User: The target is a haloacid dehalogenase IA family protein from an unclassified Eubacterium.

Target sequence: MKKFYIFDLDGTIADSMGWWYGSFTPQDLGNESAMQQVRMGMKQKYADIIQPKPGALAVLERLKQQGAEMCIASATDRWVSQPFTEKFDIDRYFRFYLDCTEAGAHKDKPDIYLQAARRLGAEPSECVVVEDAAYCAETAHNAGFFVVGIYDVNTAPRGDVSQFSDIFIRTMEDFPEI

Starting minibinder: GLLSFFNKDEREFLKAYAEGKSADEISKKFTKEQLEKLKSSFEANPGFYTKQMSELYKELFSR

Structure prediction before any mutation:
Amino acid sequence: MKKFYIFDLDGTIADSMGWWYGSFTPQDLGNESAMQQVRMGMKQKYADIIQPKPGALAVLERLKQQGAEMCIASATDRWVSQPFTEKFDIDRYFRFYLDCTEAGAHKDKPDIYLQAARRLGAEPSECVVVEDAAYCAETAHNAGFFVVGIYDVNTAPRGDVSQFSDIFIRTMEDFPEI
Amino acid sequence: GLLSFFNKDEREFLKAYAEGKSADEISKKFTKEQLEKLKSSFEANPGFYTKQMSELYKELFSR
């Protein structure tokens, strides 16, 4: 049974990708004030509206009871998503939250996954990465991680995550015993 | 980062678009296959593929 888990947040634990893709227009890009307002608005949605993906909390509880060592690796800065992780008491499952800003790279580079594995005290081959985005799953796969890909209706049109997954699930309710 | 939700090609396109690059300038950076994949990606979000972006795409494919 795998002991180390690196969870993506958005589209994996949080049902947030529709809100993210709907939160700005292409016109907002290149305007730092507009982008900061987008982040503030999303922080409010994490607090008020965004729900966990079906089965996500049950999976985290099951893995915790099995003695798994878990972290979050997210493109979303912690200060933005923190109202969500606090509201649903999600932080109790995780040793740490690592975002792309702290990691110093986007998820088309392996940095965030490798840094997460190092902080967990594990080699990539000992870790499970859970991701909804095909390009992120590809990065993790190529870096030697075991990948559980999860379907997200808002992310799926951007690429087939199953192509880079050792296991593909359509709902966290089907999360496997590994 | 907001742009961390997008892959490299999406980020490069959106950067060029936000900087006001012309259809000619954008078509020099991307193949037609890449532009079709990017279009499909942006259309996947109902509020993201605006009339303005659709008009840019008409220019990109008019040659």

All structures and binding changes here are computed predictions, not laboratory measurements.

The first variant is p.Phe5Gly with p.Lys8Ala. Binder loop residue Phe5 touches target Asp10, Met17, Trp20 and Ala75, and Lys8's backbone, in helix 1, hydrogen-bonds to target Asp108. Is predicted binding better, worse or the same?

Expert: About the same, so the starting design remains the parent sequence. Gly5's backbone hydrogen-bonds to target Tyr21, while Ala8 keeps the bond to Asp108 and rests against it. These gains may offset the lost ring.

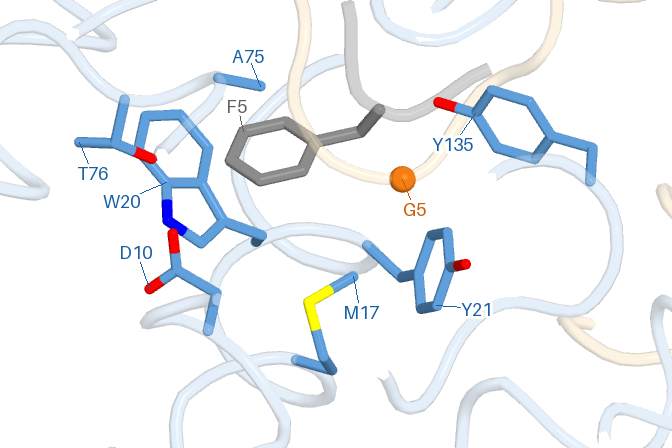
The p.Phe5Gly swap near target Met17, Trp20 and Tyr21, with the old side chain gray, the new residue orange and target residues blue. Only one of the repeated predictions is pictured each time, with dashes for its possible hydrogen bonds; a bond that most other predictions lack is treated as absent in the text.

User: Binder loop residue Leu3 lies against target Leu29. Is p.Leu3Trp predicted to retain less affinity than the parent sequence?

Expert: No, it is predicted to hold more, and the swap is kept. Trp3 still touches Leu29 and hydrogen-bonds to its backbone, which leucine's side chain cannot do. Binder Leu2 and Phe6 also reach Leu29, and Gly1 gains a backbone bond with target Ala75, suggesting a snugger loop.

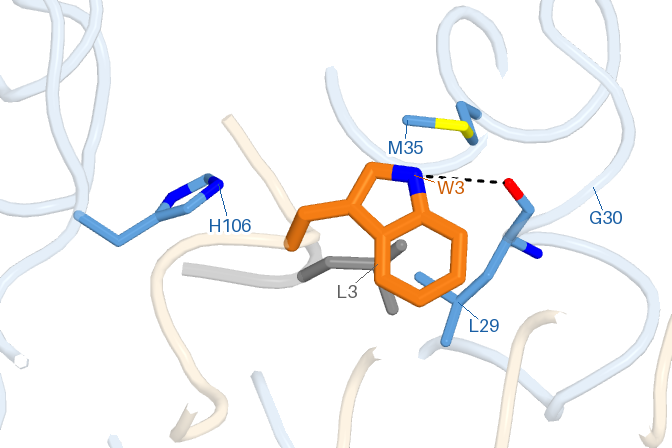
The p.Leu3Trp swap beside target Leu29, Gly30 and Met35.

User: In the binder, Phe6 touches target Phe24 and Leu29, Asn7 target Tyr135, and Leu14 target Pro26 and Leu29. Is p.Phe6Met with p.Asn7Gln and p.Leu14Ile an improvement or a regression?

Expert: A predicted regression. Gln7 and Ile14 keep their partners, but Met6 loses Leu29, and binder Trp3 loses its hydrogen bond there. Looser packing around Leu29 may be responsible, though no swap is isolated.

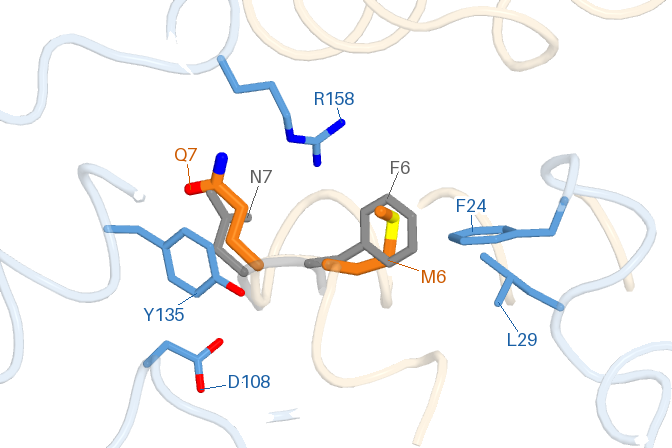
The p.Phe6Met and p.Asn7Gln swaps with target Phe24, Leu29 and Tyr135.

User: Binder Phe5 contacts target Asp10, Met17, Trp20 and Arg158. Arg11, in helix 1, leans on target His106 and forms a salt bridge with Asp108. With p.Phe5Tyr and p.Arg11Lys, would the complex be more or less stable?

Expert: Far less stable, as modelled. Tyr5 hydrogen-bonds to target Trp20, Tyr21 and Thr76, while Lys11 keeps the bridge but loses His106. Binder Trp3 and Lys8 lose hydrogen bonds, so the new contacts may come at the expense of the surrounding fit.

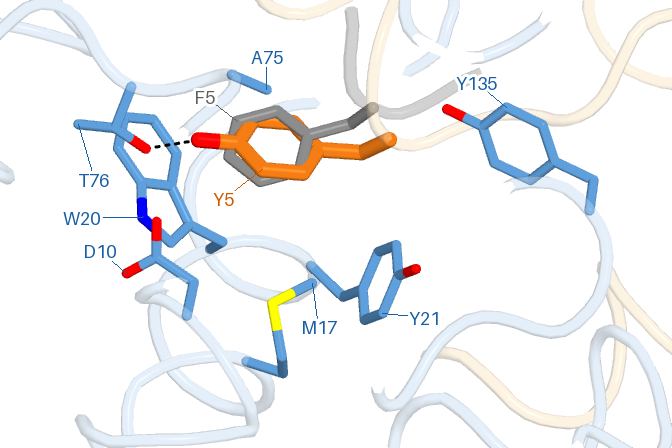
The p.Phe5Tyr swap among target Trp20, Tyr21 and Thr76.

User: Binder loop residue Ser4 touches target Ala75 and Cys100 and hydrogen-bonds to His106 and Tyr135. Up, down or flat: how does p.Ser4Lys affect binding alongside p.Trp3Leu, at target Leu29, and p.Arg11Lys, at target His106 and Asp108?

Expert: Down, in the prediction. Lys4 pairs with target Asp8 but loses His106 and approaches the like-charged Lys107. Leu3 lacks the Leu29 hydrogen bond, and Lys11 leaves His106. Any of these could contribute.

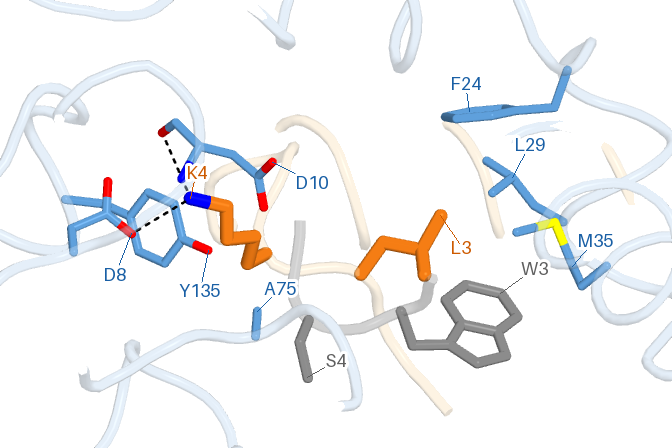
The p.Ser4Lys and p.Trp3Leu swaps with target Asp8, Leu29 and Ala75.

User: Binder Ser40, in helix 3, has no consistent target contact. Is p.Ser40Val better, worse or the same?

Expert: Predicted binding is about the same, so the parent sequence stays. Val40 only grazes target Pro157, probably too lightly to matter.

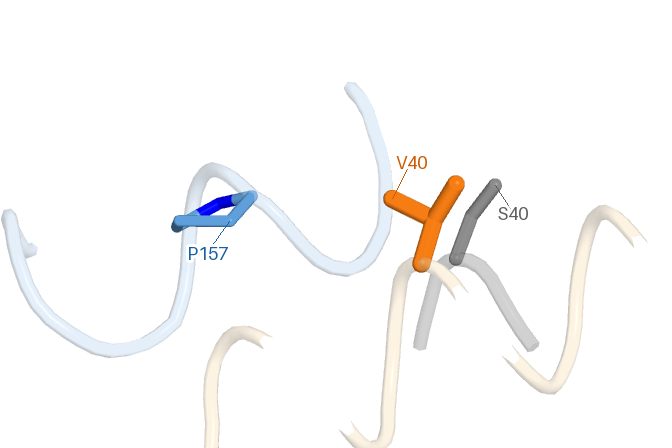
The p.Ser40Val swap near target Pro157.

User: Binder Ser4 contacts target Ala75, Cys100, His106 and Tyr135, and loop residue Asn45 touches target Tyr21. Does p.Ser4Asp with p.Asn45Gln retain less affinity?

Expert: No, it is expected to hold more, and both swaps carry forward. Asp4 keeps serine's contacts, while Gln45 adds hydrogen bonds to target Arg158 and the Tyr21 backbone. Glutamine's longer reach may outweigh bonds lost elsewhere, but neither swap is tested alone.

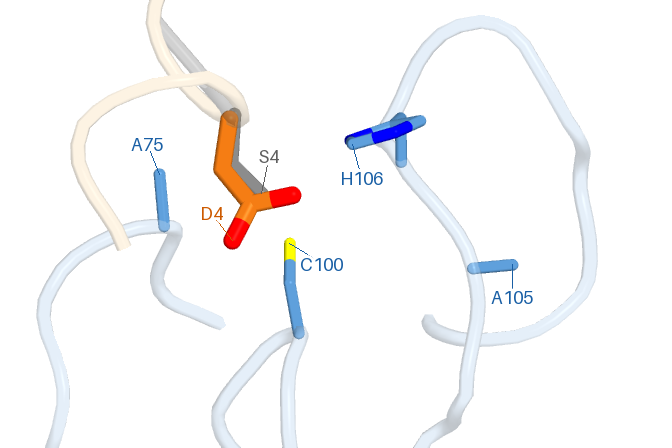
The p.Ser4Asp swap beside target Ala75, Cys100 and His106.

User: Binder loop residue Leu2 nestles among target Trp20, Phe24, Leu29, Met35 and Val38. Is p.Leu2Lys an improvement or a regression?

Expert: A large predicted regression. Lys2 forms a salt bridge with target Glu32 and bonds to the Leu29 backbone, but abandons Trp20, Phe24 and Val38. The polar gains probably cannot repay the loss of hydrophobic burial.

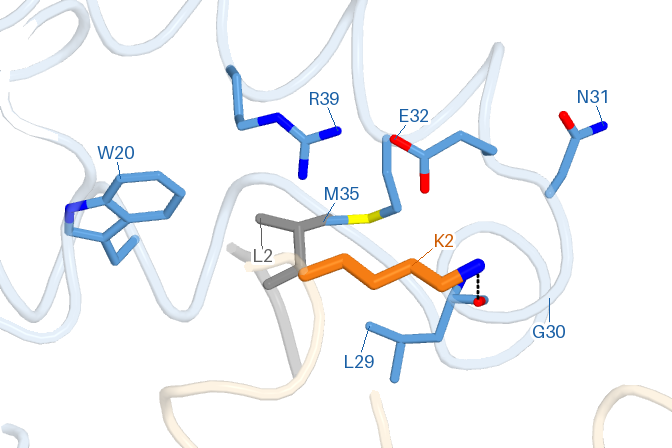
The p.Leu2Lys swap with target Trp20, Leu29, Glu32 and Met35.

User: Target Arg158 makes a salt bridge with binder Glu10 in helix 1 and a hydrogen bond to Ser41's backbone in helix 3. Would p.Glu10Gln with p.Ser41Ala make the complex more or less stable?

Expert: Less stable, by prediction. Gln10 has no lasting contact, and Ala41 only brushes Arg158. Losing the charge pair is a plausible cause, though this variant cannot separate the swaps.

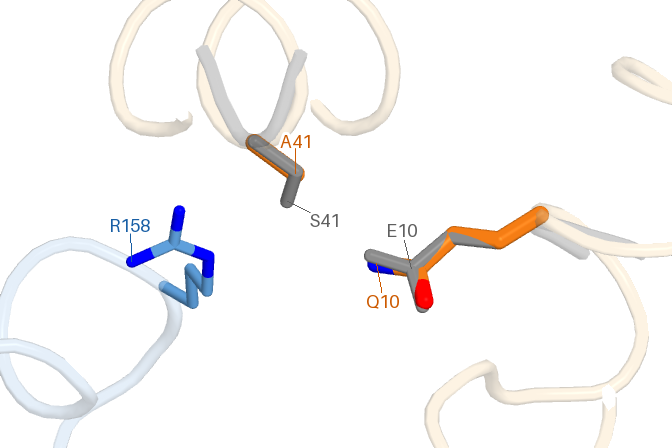
The p.Ser41Ala and p.Glu10Gln swaps around target Arg158.

User: Binder Gly1 skims target Arg39, Ala75, Asp77 and Thr101, while Phe6, in the same loop, rests on target Phe24 and Leu29. Up, down or flat for p.Gly1Leu with p.Phe6Met?

Expert: Predicted binding goes sharply down. Leu1 makes only glancing contacts, Met6 again misses Leu29, and binder Leu2 loses target Val38. Either swap may unsettle the loop's hydrophobic fit.

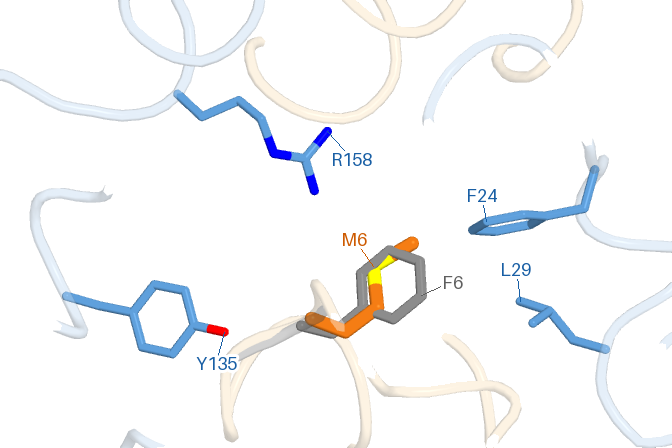
The p.Phe6Met swap beside target Phe24 and Leu29.

User: Binder Phe5 touches target Met17 and Trp20, Ser41 bonds to target Arg158, and loop residue Phe48 covers target Phe24, Thr25, Pro26 and Leu29. Is p.Phe5Trp with p.Ser41Asp and p.Phe48Tyr better, worse or the same?

Expert: Far worse, as computed. Trp5 adds target Asp10 and Phe24, Asp41 loses the Arg158 bond, and Tyr48 trades Leu29 for a bond to Phe24's backbone. The larger rings may fit poorly, but the contacts don't explain so large a drop.

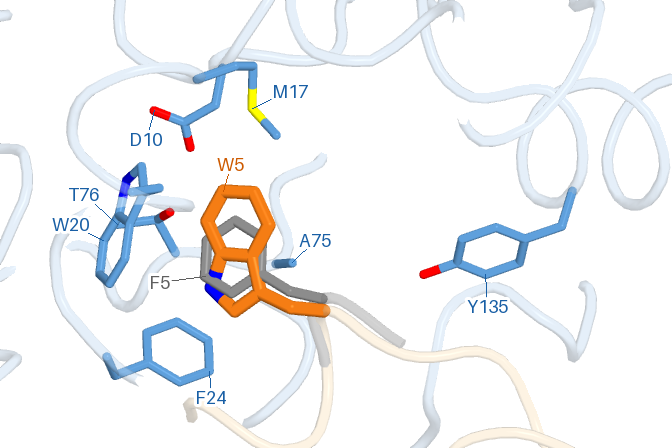
The p.Phe5Trp swap among target Asp10, Met17, Trp20 and Phe24.

User: Given binder Ser41's backbone bond to target Arg158, does p.Ser41Ala alone retain less affinity?

Expert: No, predicted affinity is about the same, and the parent sequence stays. Ala41 makes only slight contact with Arg158, so that bond seems dispensable. This points to p.Glu10Gln as the costly half of the earlier pair.

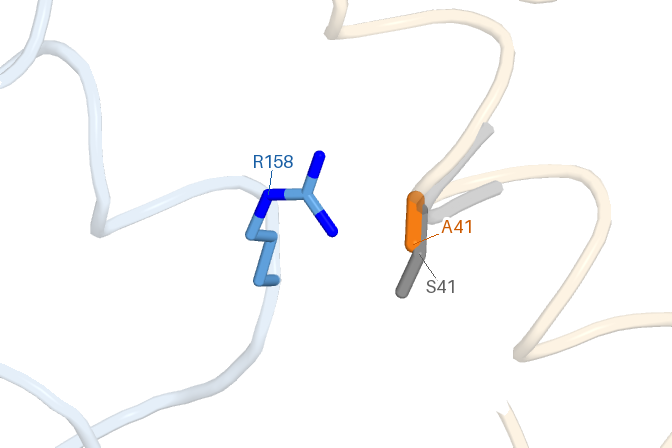
The p.Ser41Ala swap next to target Arg158.

User: Binder Asp4 contacts target Ala75, Cys100, His106 and Tyr135, Phe5 target Met17 and Trp20, and Phe48 the target patch around Pro26. Is p.Asp4Asn with p.Phe5Tyr and p.Phe48Tyr an improvement or a regression?

Expert: A large regression in predicted binding. Asn4 keeps its partners, Tyr5 leaves Met17 and bonds to target Thr76, and Tyr48 retains only Pro26. The added hydroxyls may displace the rings, though the lost charge could also matter.

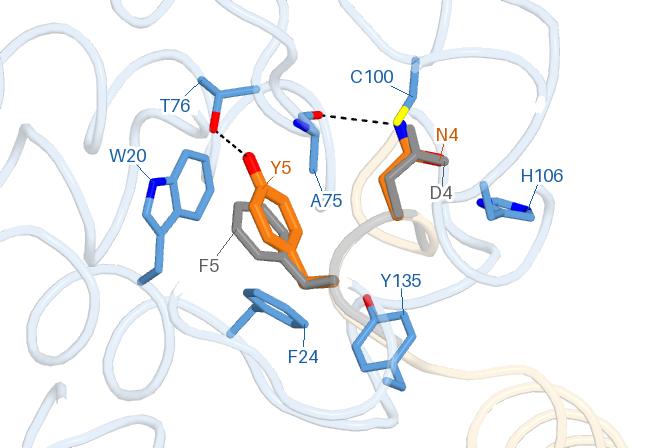
The p.Phe5Tyr and p.Asp4Asn swaps with target Trp20, Ala75, Thr76 and His106.

User: Binder Ala18, in helix 1, and Ser40 lack steady contacts, while Ser41 bonds to target Arg158. Would p.Ala18Val, p.Ser40Val and p.Ser41Ala together make the complex more or less stable?

Expert: More stable in the model, and this becomes the parent sequence. Val18 reaches target Pro26, Val40 grazes target Pro157, and Ala41 keeps the backbone bond. The latter two swaps are neutral singly, so Val18's nonpolar contact may help, but a joint effect remains possible.

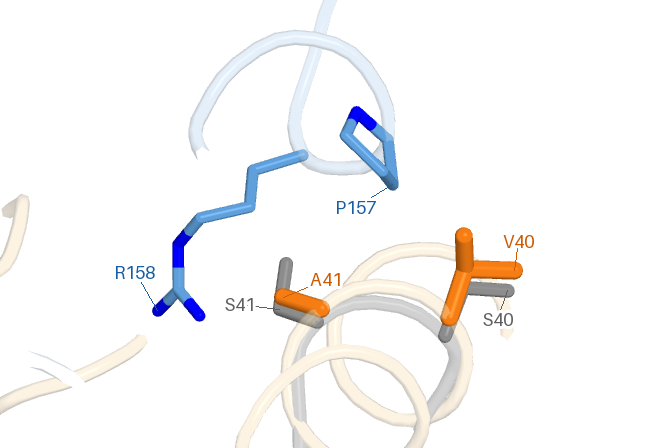
The p.Ser41Ala and p.Ser40Val swaps by target Pro157 and Arg158.

User: Binder Phe6 sits against target Phe24 and Leu29. Up, down or flat for p.Phe6Trp?

Expert: Steeply down, by prediction. Trp6 keeps Phe24 but exchanges Leu29 for target Arg158. Methionine also loses Leu29, suggesting that phenylalanine has the shape to span both hydrophobic partners.

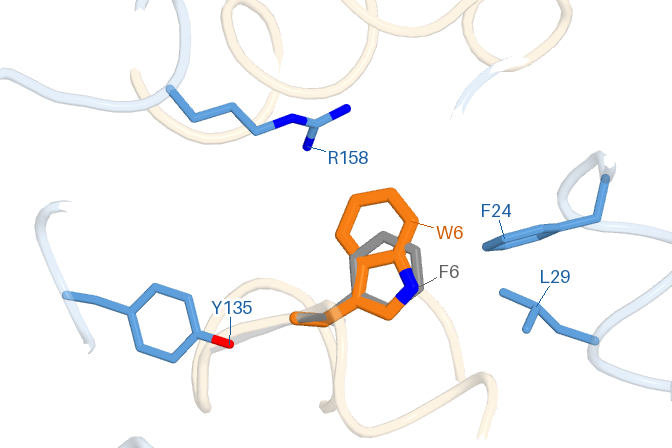
The p.Phe6Trp swap with target Phe24, Leu29 and Arg158.

User: Binder Leu14, in helix 1, meets target Pro26 and Leu29. Is p.Leu14Ile better, worse or the same?

Expert: About the same in predicted binding, so Leu14 stays. Ile14 keeps both contacts, suggesting that either branched hydrophobic side chain serves here.

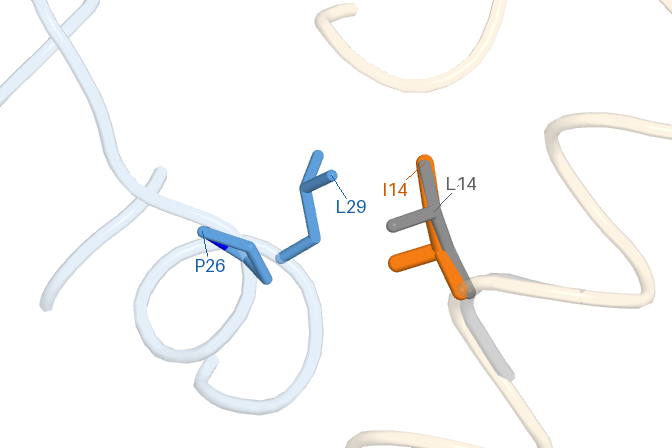
The p.Leu14Ile swap against target Pro26 and Leu29.

User: Binder loop residue Pro46 touches target Tyr21, and Phe48 covers target Phe24, Thr25 and Pro26. Does p.Pro46Glu with p.Phe48Tyr retain less affinity?

Expert: Yes, it is predicted to retain less. Tyr48 keeps those partners, but Glu46 hardly reaches Tyr21, and binder Ala41 loses its bond to target Arg158. Losing proline's rigidity and packing may matter, as may the added hydroxyl.

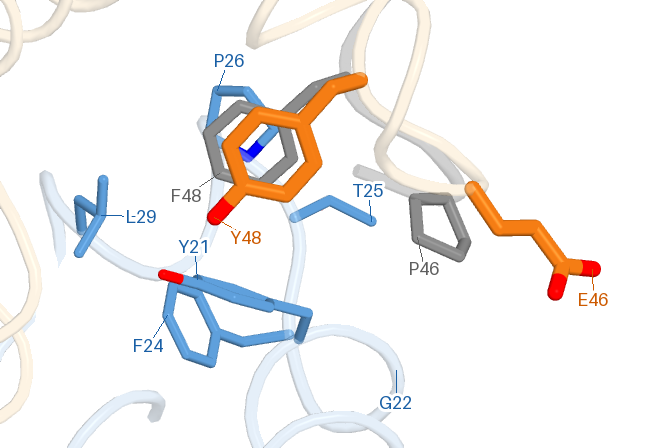
The p.Phe48Tyr and p.Pro46Glu swaps near target Tyr21, Phe24, Thr25 and Pro26.

User: Which design comes out best, and what does this target want?

Expert: The best carries p.Leu3Trp, p.Ser4Asp, p.Ala18Val, p.Ser40Val, p.Ser41Ala and p.Asn45Gln. Its predicted binding is far better than the start's, and its interface is confidently modelled.

Final sequence: GLWDFFNKDEREFLKAYVEGKSADEISKKFTKEQLEKLKVAFEAQPGFYTKQMSELYKELFSR

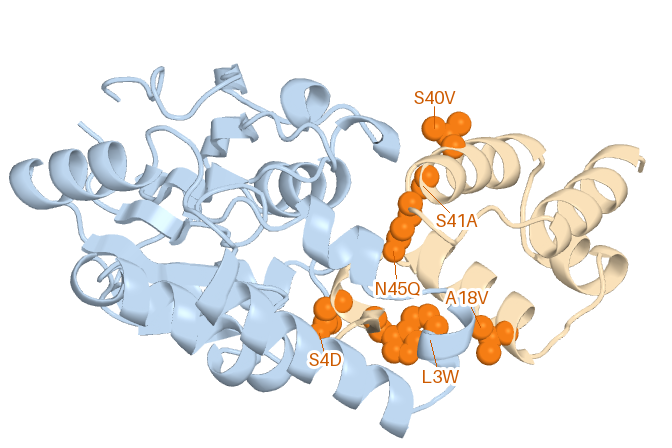
The whole final complex, with the target pale blue, the binder pale orange and side chains that differ from the start as orange spheres.

The predictions favor hydrophobic cover for target Trp20, Phe24, Pro26 and Leu29. On the binder, the clearest preferences are leucine at 2, tryptophan at 3 and phenylalanine at 6, with leucine or isoleucine at 14, Val18 and Phe48 completing the patch. Around it, they favor binder Glu10 and Gln45 facing target Arg158, binder Asp4 bonding to target His106, and binder Arg11 spanning target His106 and Asp108, although this evidence comes from combined swaps.

They disfavor lysine at binder position 2, tryptophan at 6 and probably a neutral residue at 10. Variants containing Lys4, Tyr5, Trp5, Met6, Lys11 or Tyr48 also fare worse, always alongside other swaps. An added hydrogen bond or salt bridge is not expected to help when it costs the central hydrophobic packing.